Interviewer: An arginine stands out from a loop beside a hydrophobic patch on our target, the HTH gntR-type domain-containing protein from Vibrio nigripulchritudo. The binder is a helical minibinder of 94 residues.

The target sequence: MNQKATTNISEQLFIKETVEHAIKKQRLKPGQLLLEPPLAKIFNTDRASIKRVLELLQQQGLVVKHEGRGYLVSWPECDKINPIRIALSEDMFLRDDPVFVFNE

The starting design: MFEDIVDYLETQSDEGVIIFLELLVANLEILENRLRIVEEELAEGGDEGEEERRREIRRIRRTLRNLRRLLRLIRRRFRGNRRIRRFFRRLLNQ

Here is the predicted structure of the unmutated complex.
């Protein structure tokens, strides 16, 4: 399988998983502002890919679009109660190649 | 190598640096879990894909080493920043 084509799709899914994991583990807290240019730099990818990831996270209710450029982390109130359920959801199962933050 | 990244971080607000660090740690956690899974699959004596799994293990280990090195560089470069020091103190107490 050609890794270039698979890497684009896998890259976006892995970035989404990473940000989602960070939000659900409360590493990123409600009210924190996620900006597309810094995120593109962090994940060494283009801003269009980051925008798609943020739109998917918004559809999940994990972020909300902020006036101007960016998305605010939003944690649904109904999800705060059960640490065991949160731990189980952290077993996200993307089996694709890992996303490299930076080239060696 | 990582100095371009750290130079970039020095242009960012404290909150921006903290978001970067939290995502780095989340990335480490995901990769550590992926490594565990692939190592277990290899130990179960898989028939096909054994060479590919060994290659993936080497890639993940190399990536983890690089990410940990980046974290240490950031910690050293931002040691004069109270908020960043607190982040690392919290991280190391986990």
């Amino acid at each position: 399988m050609n890794q270039k084509a698979t890497t684009n799709i896998s890259e976006q899914l892995f970035i989404k998983e990473t940000v989602e994991h960070a939000i659900k583990k409360q590493r990123l807290k409600p009210g924190q502002l996620l900006l597309e240019p810094p995120l593109a730099k962090i994940f060494n990818t283009d801003r269009a890919s980051i925008k798609r990831v943020l739109e998917l996270l918004q559809q999940q209710g994990l972020v909300v679009k902020h006036e101007g450029r960016g998305y605010l982390v939003s944690w649904p109130e109904c999800d705060k109660i059960n640490p065991i359920r949160i731990a189980l959801s952290e077993d996200m199962f993307l089996r694709d190649d890992p996303v490299f933050v930076f080239n060696e | 190598m990582f100095e371009d990244i750290v130079d970039y971080l020095e242009t960012q607000s404290d909150e921006g640096v903290i978001i970067f660090l939290e995502l780095l740690v989340a990335n480490l956690e995901i990769l550590e879990n992926r490594l565990r899974i692939v190592e277990e699959e290899l130990a179960e004596g898989g028939d096909e894909g054994e060479e590919e799994r060994r290659r993936e293990i080497r890639r993940i280990r190399r990536t983890l080493r690089n990410l940990r090195r980046l974290l240490r560089l950031i910690r050293r470069r931002f040691r004069g920043n109270r908020r960043i020091r607190r982040f690392f103190r919290r991280l190391l107490n986990q």

What kind of evidence do we have?

Designer: Every structure and binding outcome here is computed, and none is measured. Each round makes replacements in the incumbent, the best design so far.

Interviewer: What happens with Ile5Arg + Ala26Tyr?

Designer: Predicted binding is reduced. In the incumbent, Ile5 on helix 1 touches target Phe102, and Ala26 on helix 2 sits against target Ala22. The variant cannot be placed reliably. Tyrosine may crowd a close fit, though the new charge could also be responsible.

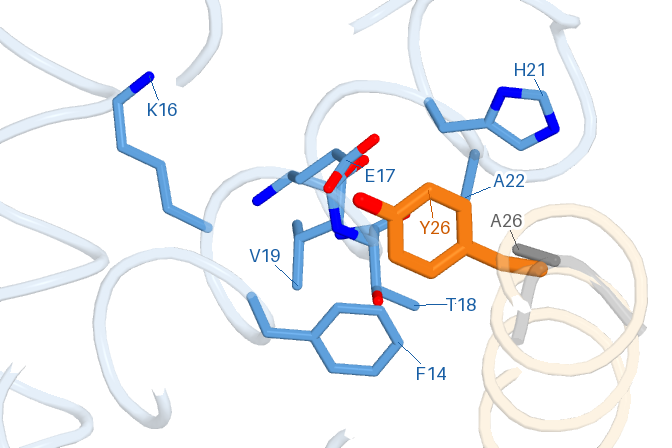
Ala26Tyr overlaid on the earlier pose near target Thr18 and Ala22, with the old side chain gray, the new one orange and target residues blue. Here and below, any dashes link polar atoms that lie close in one sampled model; the discussion ignores those that don't recur across predictions.

Interviewer: And Glu22Lys + Leu31Val?

Designer: Computed binding goes down. On helix 2, Glu22 forms a salt bridge with that loop arginine, target Arg27, while Leu31 meets target Phe14 and Pro98. The new pose is uncertain, but lysine could repel the arginine, and valine has less reach.

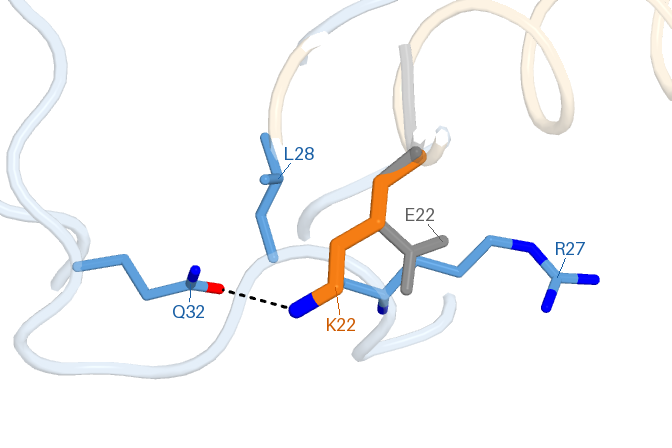
Glu22Lys with target Arg27, Leu28 and Gln32.

Interviewer: What about Arg34Phe alone?

Designer: It is expected to hurt. Arg34, on helix 2, hydrogen-bonds to the backbone of target Arg95. Phenylalanine's ring cannot supply that bond, which may be why no dependable pose emerges.

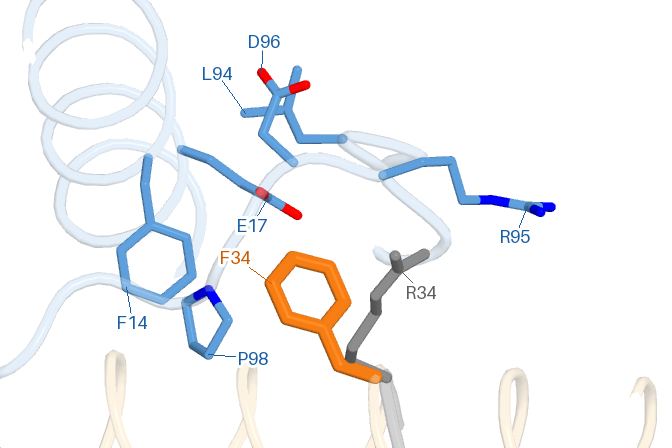
Arg34Phe overlaid on the earlier pose near target Phe14, Glu17 and Arg95.

Interviewer: How does Tyr8Met fare?

Designer: The predicted effect is negative. Tyr8, on helix 1, rests against target Pro38 and Lys41. Methionine's contacts are unresolved, but a flat ring plausibly covers proline and lysine's carbon chain better than a flexible side chain does.

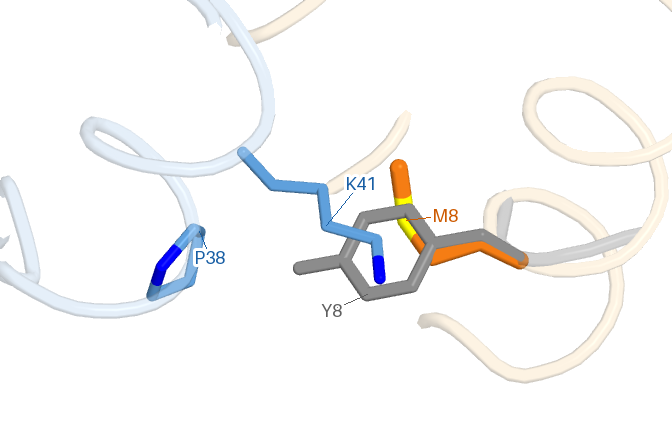
Tyr8Met overlaid on the earlier pose near target Pro38 and Lys41.

Interviewer: What of Arg34Glu + Glu41Lys + Arg59Met?

Designer: That variant is predicted to bind more weakly, with no clear placement. It gives up the arginine that bonds to the target backbone, and also Arg59 on helix 3, which pairs with target Asp97. Binder Glu41 has no stable contact to lose. The three effects cannot be separated.

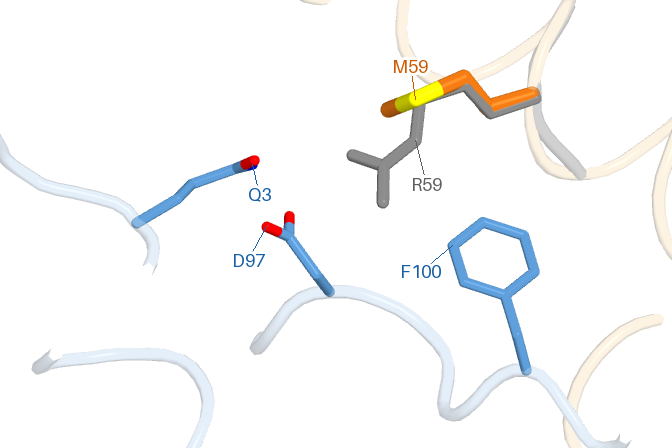
Arg59Met overlaid on the earlier pose near target Asp97 and Phe100.

Interviewer: And Ile30Thr + Glu41Ser + Arg62Met?

Designer: Predicted binding is reduced. Ile30, on helix 2, lies against target Phe14, Glu17, Thr18 and His21, and Arg62, on helix 3, forms a salt bridge with target Glu104. The variant's pose is unclear, so lost hydrophobic surface and lost charge pairing both remain candidates.

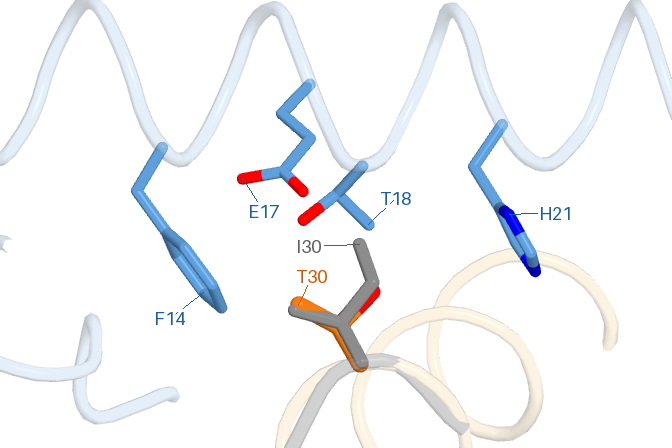
Ile30Thr overlaid on the earlier pose near target Phe14, Glu17, Thr18 and His21.

Interviewer: What does Leu23Tyr do?

Designer: Computed binding goes down. Leu23, on helix 2, nestles among target Val19, Leu28, Ile42 and Phe43. Tyrosine yields no trustworthy pose, probably because it is too large or too polar for that hydrophobic cluster.

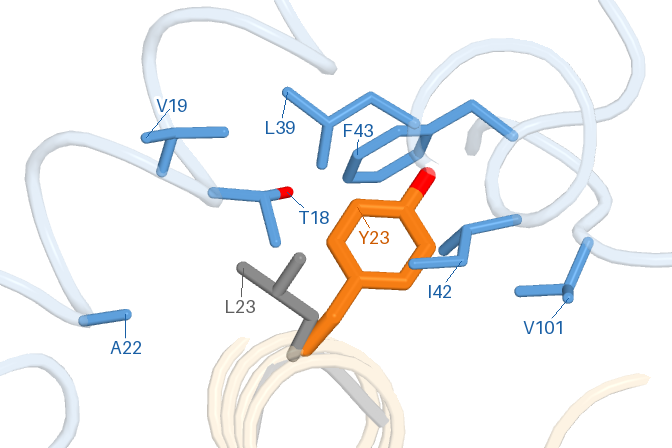
Leu23Tyr overlaid on the earlier pose near target Val19, Ile42 and Phe43.

Interviewer: How about Glu29Ser + Arg62Leu?

Designer: The pair is expected to hurt. Glu29, on helix 2, hydrogen-bonds to target His21 and pairs with target Arg27. Serine is short and neutral, and leucine cannot keep the bridge to target Glu104. Either loss could matter, and the variant's placement is uncertain.

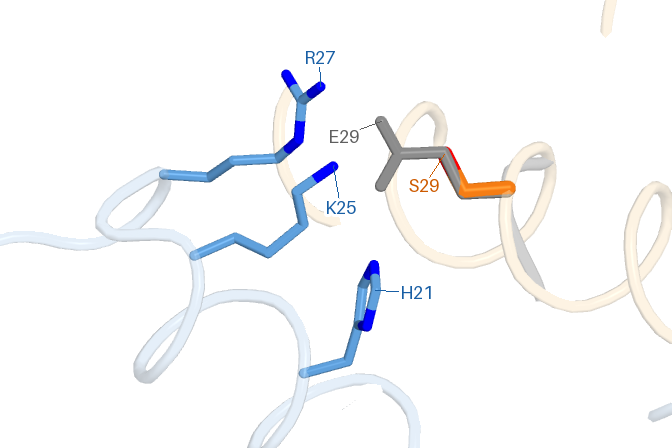
Glu29Ser overlaid on the earlier pose near target His21, Lys25 and Arg27.

Interviewer: And Arg62Tyr by itself?

Designer: Predicted binding is essentially unchanged, so the incumbent stays. The binder shifts, tyrosine finds no lasting partner, and the salt bridges to target Glu104 and Asp97 both disappear. That suggests these links to the target's tail are dispensable.

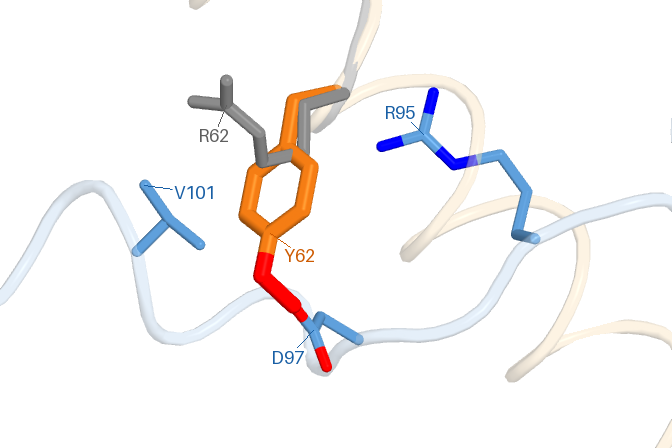
Arg62Tyr near target Arg95, Asp97 and Val101, with the old binder overlaid on the new pose.

Interviewer: What comes of Ala26Leu + Arg59Phe?

Designer: The predicted effect is negative, and the pose is unresolved. Phenylalanine cannot pair with target Asp97, but that bridge looks expendable. I suspect leucine crowds target Ala22, although neither round that enlarges binder Ala26 isolates it.

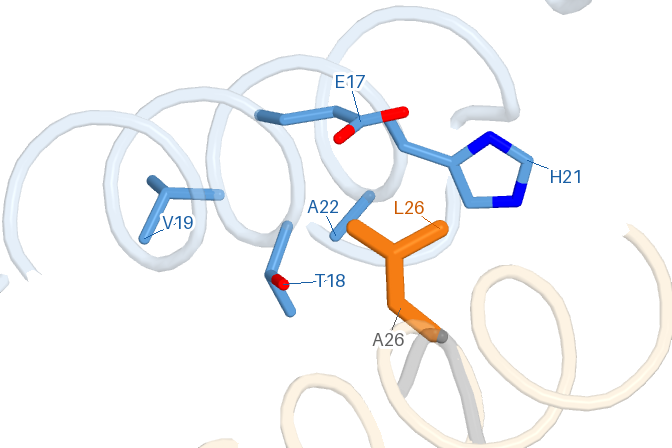
Ala26Leu overlaid on the earlier pose near target Thr18, His21 and Ala22.

Interviewer: What about Tyr8Phe + Ile37Val + Arg59Asp?

Designer: Computed binding stays about level, and the starting design remains the incumbent. In a shifted pose, binder Phe8 keeps target Lys41 but loses Pro38, and binder Leu23 leaves target Ile42. Asp59 gives up the salt bridge, while position 37 makes no consistent contact before or after.

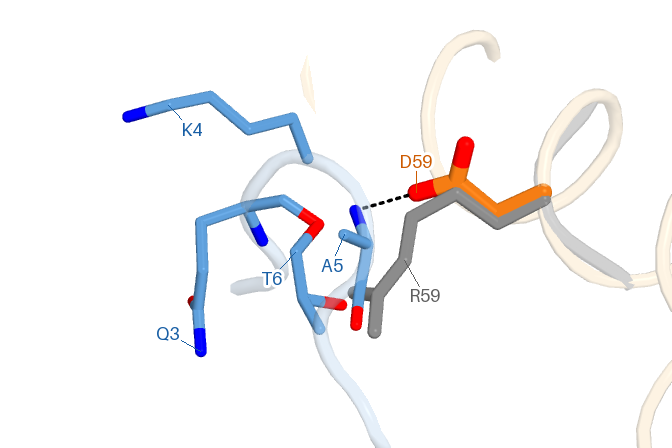
Arg59Asp near target Gln3 and Lys4, with the old binder overlaid on the new pose.

Interviewer: And Tyr8Phe + Phe20Ala?

Designer: Predicted binding is greatly improved, and this becomes the incumbent. Phe8 holds both target Pro38 and Lys41. On helix 2, Ala20 keeps the old contact with target Ile42 but drops Phe102. Binder Leu23 loses target Ile42, and binder Arg59 loses its bridge. Removing a bulky ring may let the helix seat better, but the gain belongs to the pair.

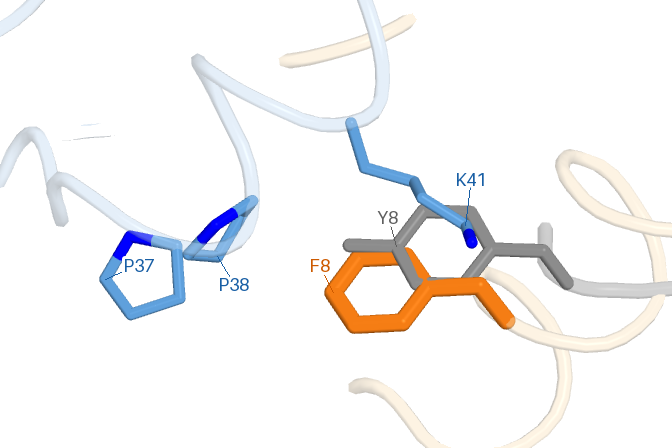
Tyr8Phe with target Pro37, Pro38 and Lys41.

Interviewer: What does Ala20Glu do?

Designer: Computed binding goes down sharply. Alanine sits against target Ile42, whereas the glutamate variant has no reliable pose. A longer, charged side chain is probably costly to bury on that hydrophobic surface. Ala20 stays.

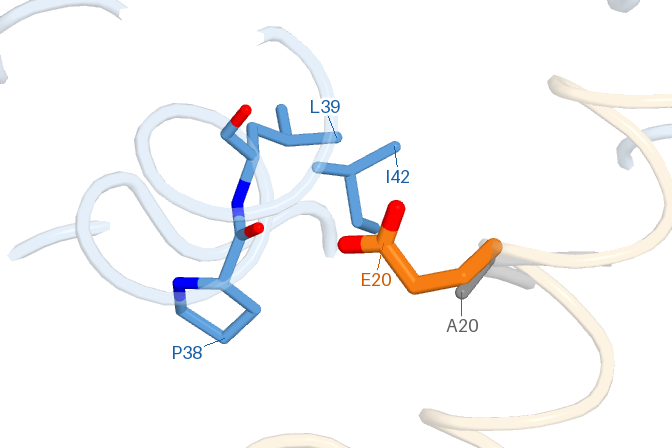
Ala20Glu overlaid on the earlier pose near target Pro38, Leu39 and Ile42.

Interviewer: How does Thr63Asp fare?

Designer: It is expected to help, and it is carried forward. Neither side chain at this helix 3 position consistently touches the target. The pose shifts and binder Asp4 gains a salt bridge with target Lys41, so the effect looks indirect; the contacts don't show how it arises.

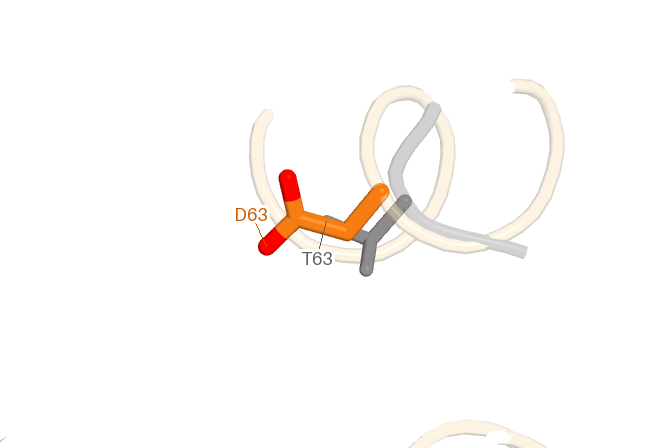
Thr63Asp, with no target residue near enough to draw.

Interviewer: And Ala20Ser?

Designer: The variant is predicted to bind more tightly and takes over as incumbent. Serine still meets target Ile42, which regains binder Leu23 and largely loses binder Leu24. Since a hydroxyl is accepted, small size and neutrality seem to matter more here than hydrophobicity.

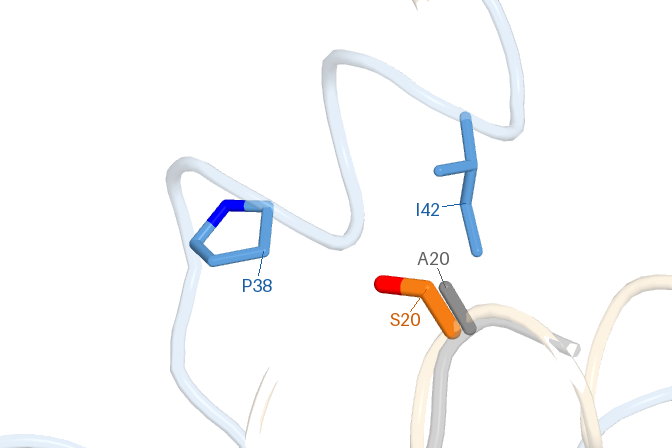
Ala20Ser with target Pro38 and Ile42.

Interviewer: What of Leu24Ser + Glu29Tyr + Leu31Met?

Designer: The predicted effect is strongly negative, so none is kept. On helix 2, Leu24 only grazes target Ile42, Glu29 engages target His21 and Arg27, and Leu31 touches target Phe14. The new contacts are unresolved. Losing the glutamate is a plausible cause, but both rounds that remove it change other residues too.

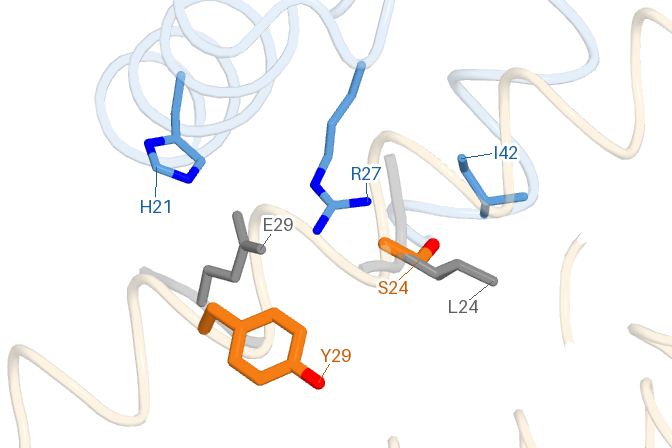
Glu29Tyr + Leu24Ser overlaid on the earlier pose near target His21, Arg27 and Ile42.

Interviewer: What happens with Phe2Leu + Gly16Gln + Ile30Val?

Designer: Computed binding goes up, and all three are kept. Where glycine has no regular partner, Gln16 on helix 2 hydrogen-bonds to the backbone of target Leu33 and leans on Leu35. The smaller Val30 keeps target Glu17 and His21 but loses Phe14. Position 2 has no stable contact either way, and binder Phe8 gains target Pro37. Glutamine's reach to the strand is an attractive explanation, though it is not tested alone.

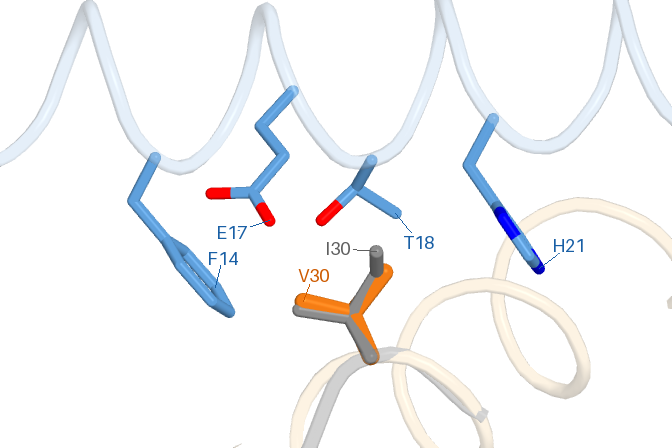
Ile30Val with target Phe14, Glu17, Thr18 and His21.

Interviewer: And Leu67Ile?

Designer: Predicted binding is about the same, and the incumbent keeps leucine. Neither residue at this helix 3 position maintains a target contact, which fits such a conservative replacement having little effect.

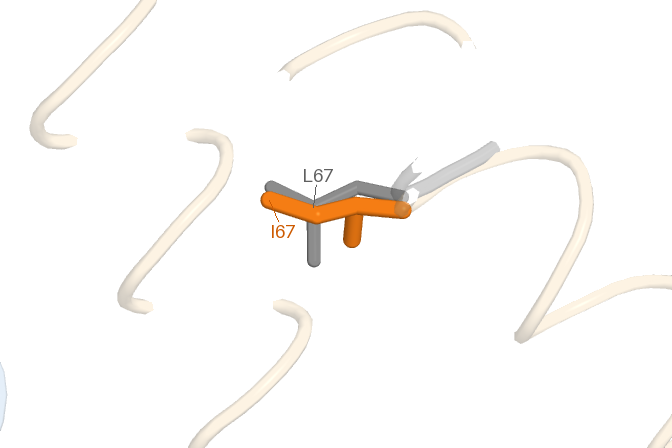
Leu67Ile, with no target residue near enough to draw.

Interviewer: Which design comes out best overall?

Designer: The one carrying Phe2Leu + Tyr8Phe + Gly16Gln + Phe20Ser + Ile30Val + Thr63Asp. It is predicted to bind far more tightly than the start, and its interface is modelled with confidence.

Its sequence: MLEDIVDFLETQSDEQVIISLELLVANLEVLENRLRIVEEELAEGGDEGEEERRREIRRIRRDLRNLRRLLRLIRRRFRGNRRIRRFFRRLLNQ

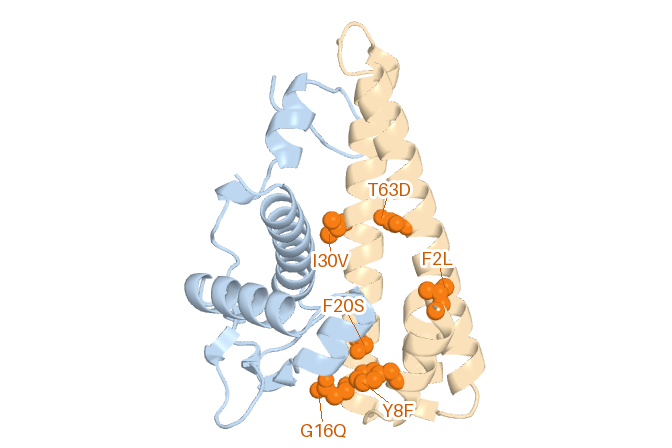
The whole final complex, with the target pale blue, the binder pale orange and side chains that differ from the start as orange spheres.

Interviewer: So what does this target want from a binder?

Designer: The predictions favor an interface carried by helix 2. At its center, binder Leu23 fits among target Val19, Leu28, Leu39, Ile42 and Phe43. Small residues flank it: serine at binder position 20 against target Ile42 and, on less direct evidence, alanine at 26 against target Ala22. Helix 1 adds an aromatic ring at position 8 over target Pro37, Pro38 and Lys41.

Around that core, the favored design has glutamates at 22 and 29 for target Arg27, and a glutamine at 16 for the backbone of target Leu33. Binder Leu31 and Arg34 both meet target Phe14, with the arginine now also pairing with target Glu17. The salt bridges from helix 3 to the target's tail appear optional.

Single replacements argue against methionine at binder position 8, glutamate at 20, tyrosine at 23 and phenylalanine at 34. More tentatively, the combined ones argue against adding bulk at 26 or removing either glutamate that faces target Arg27.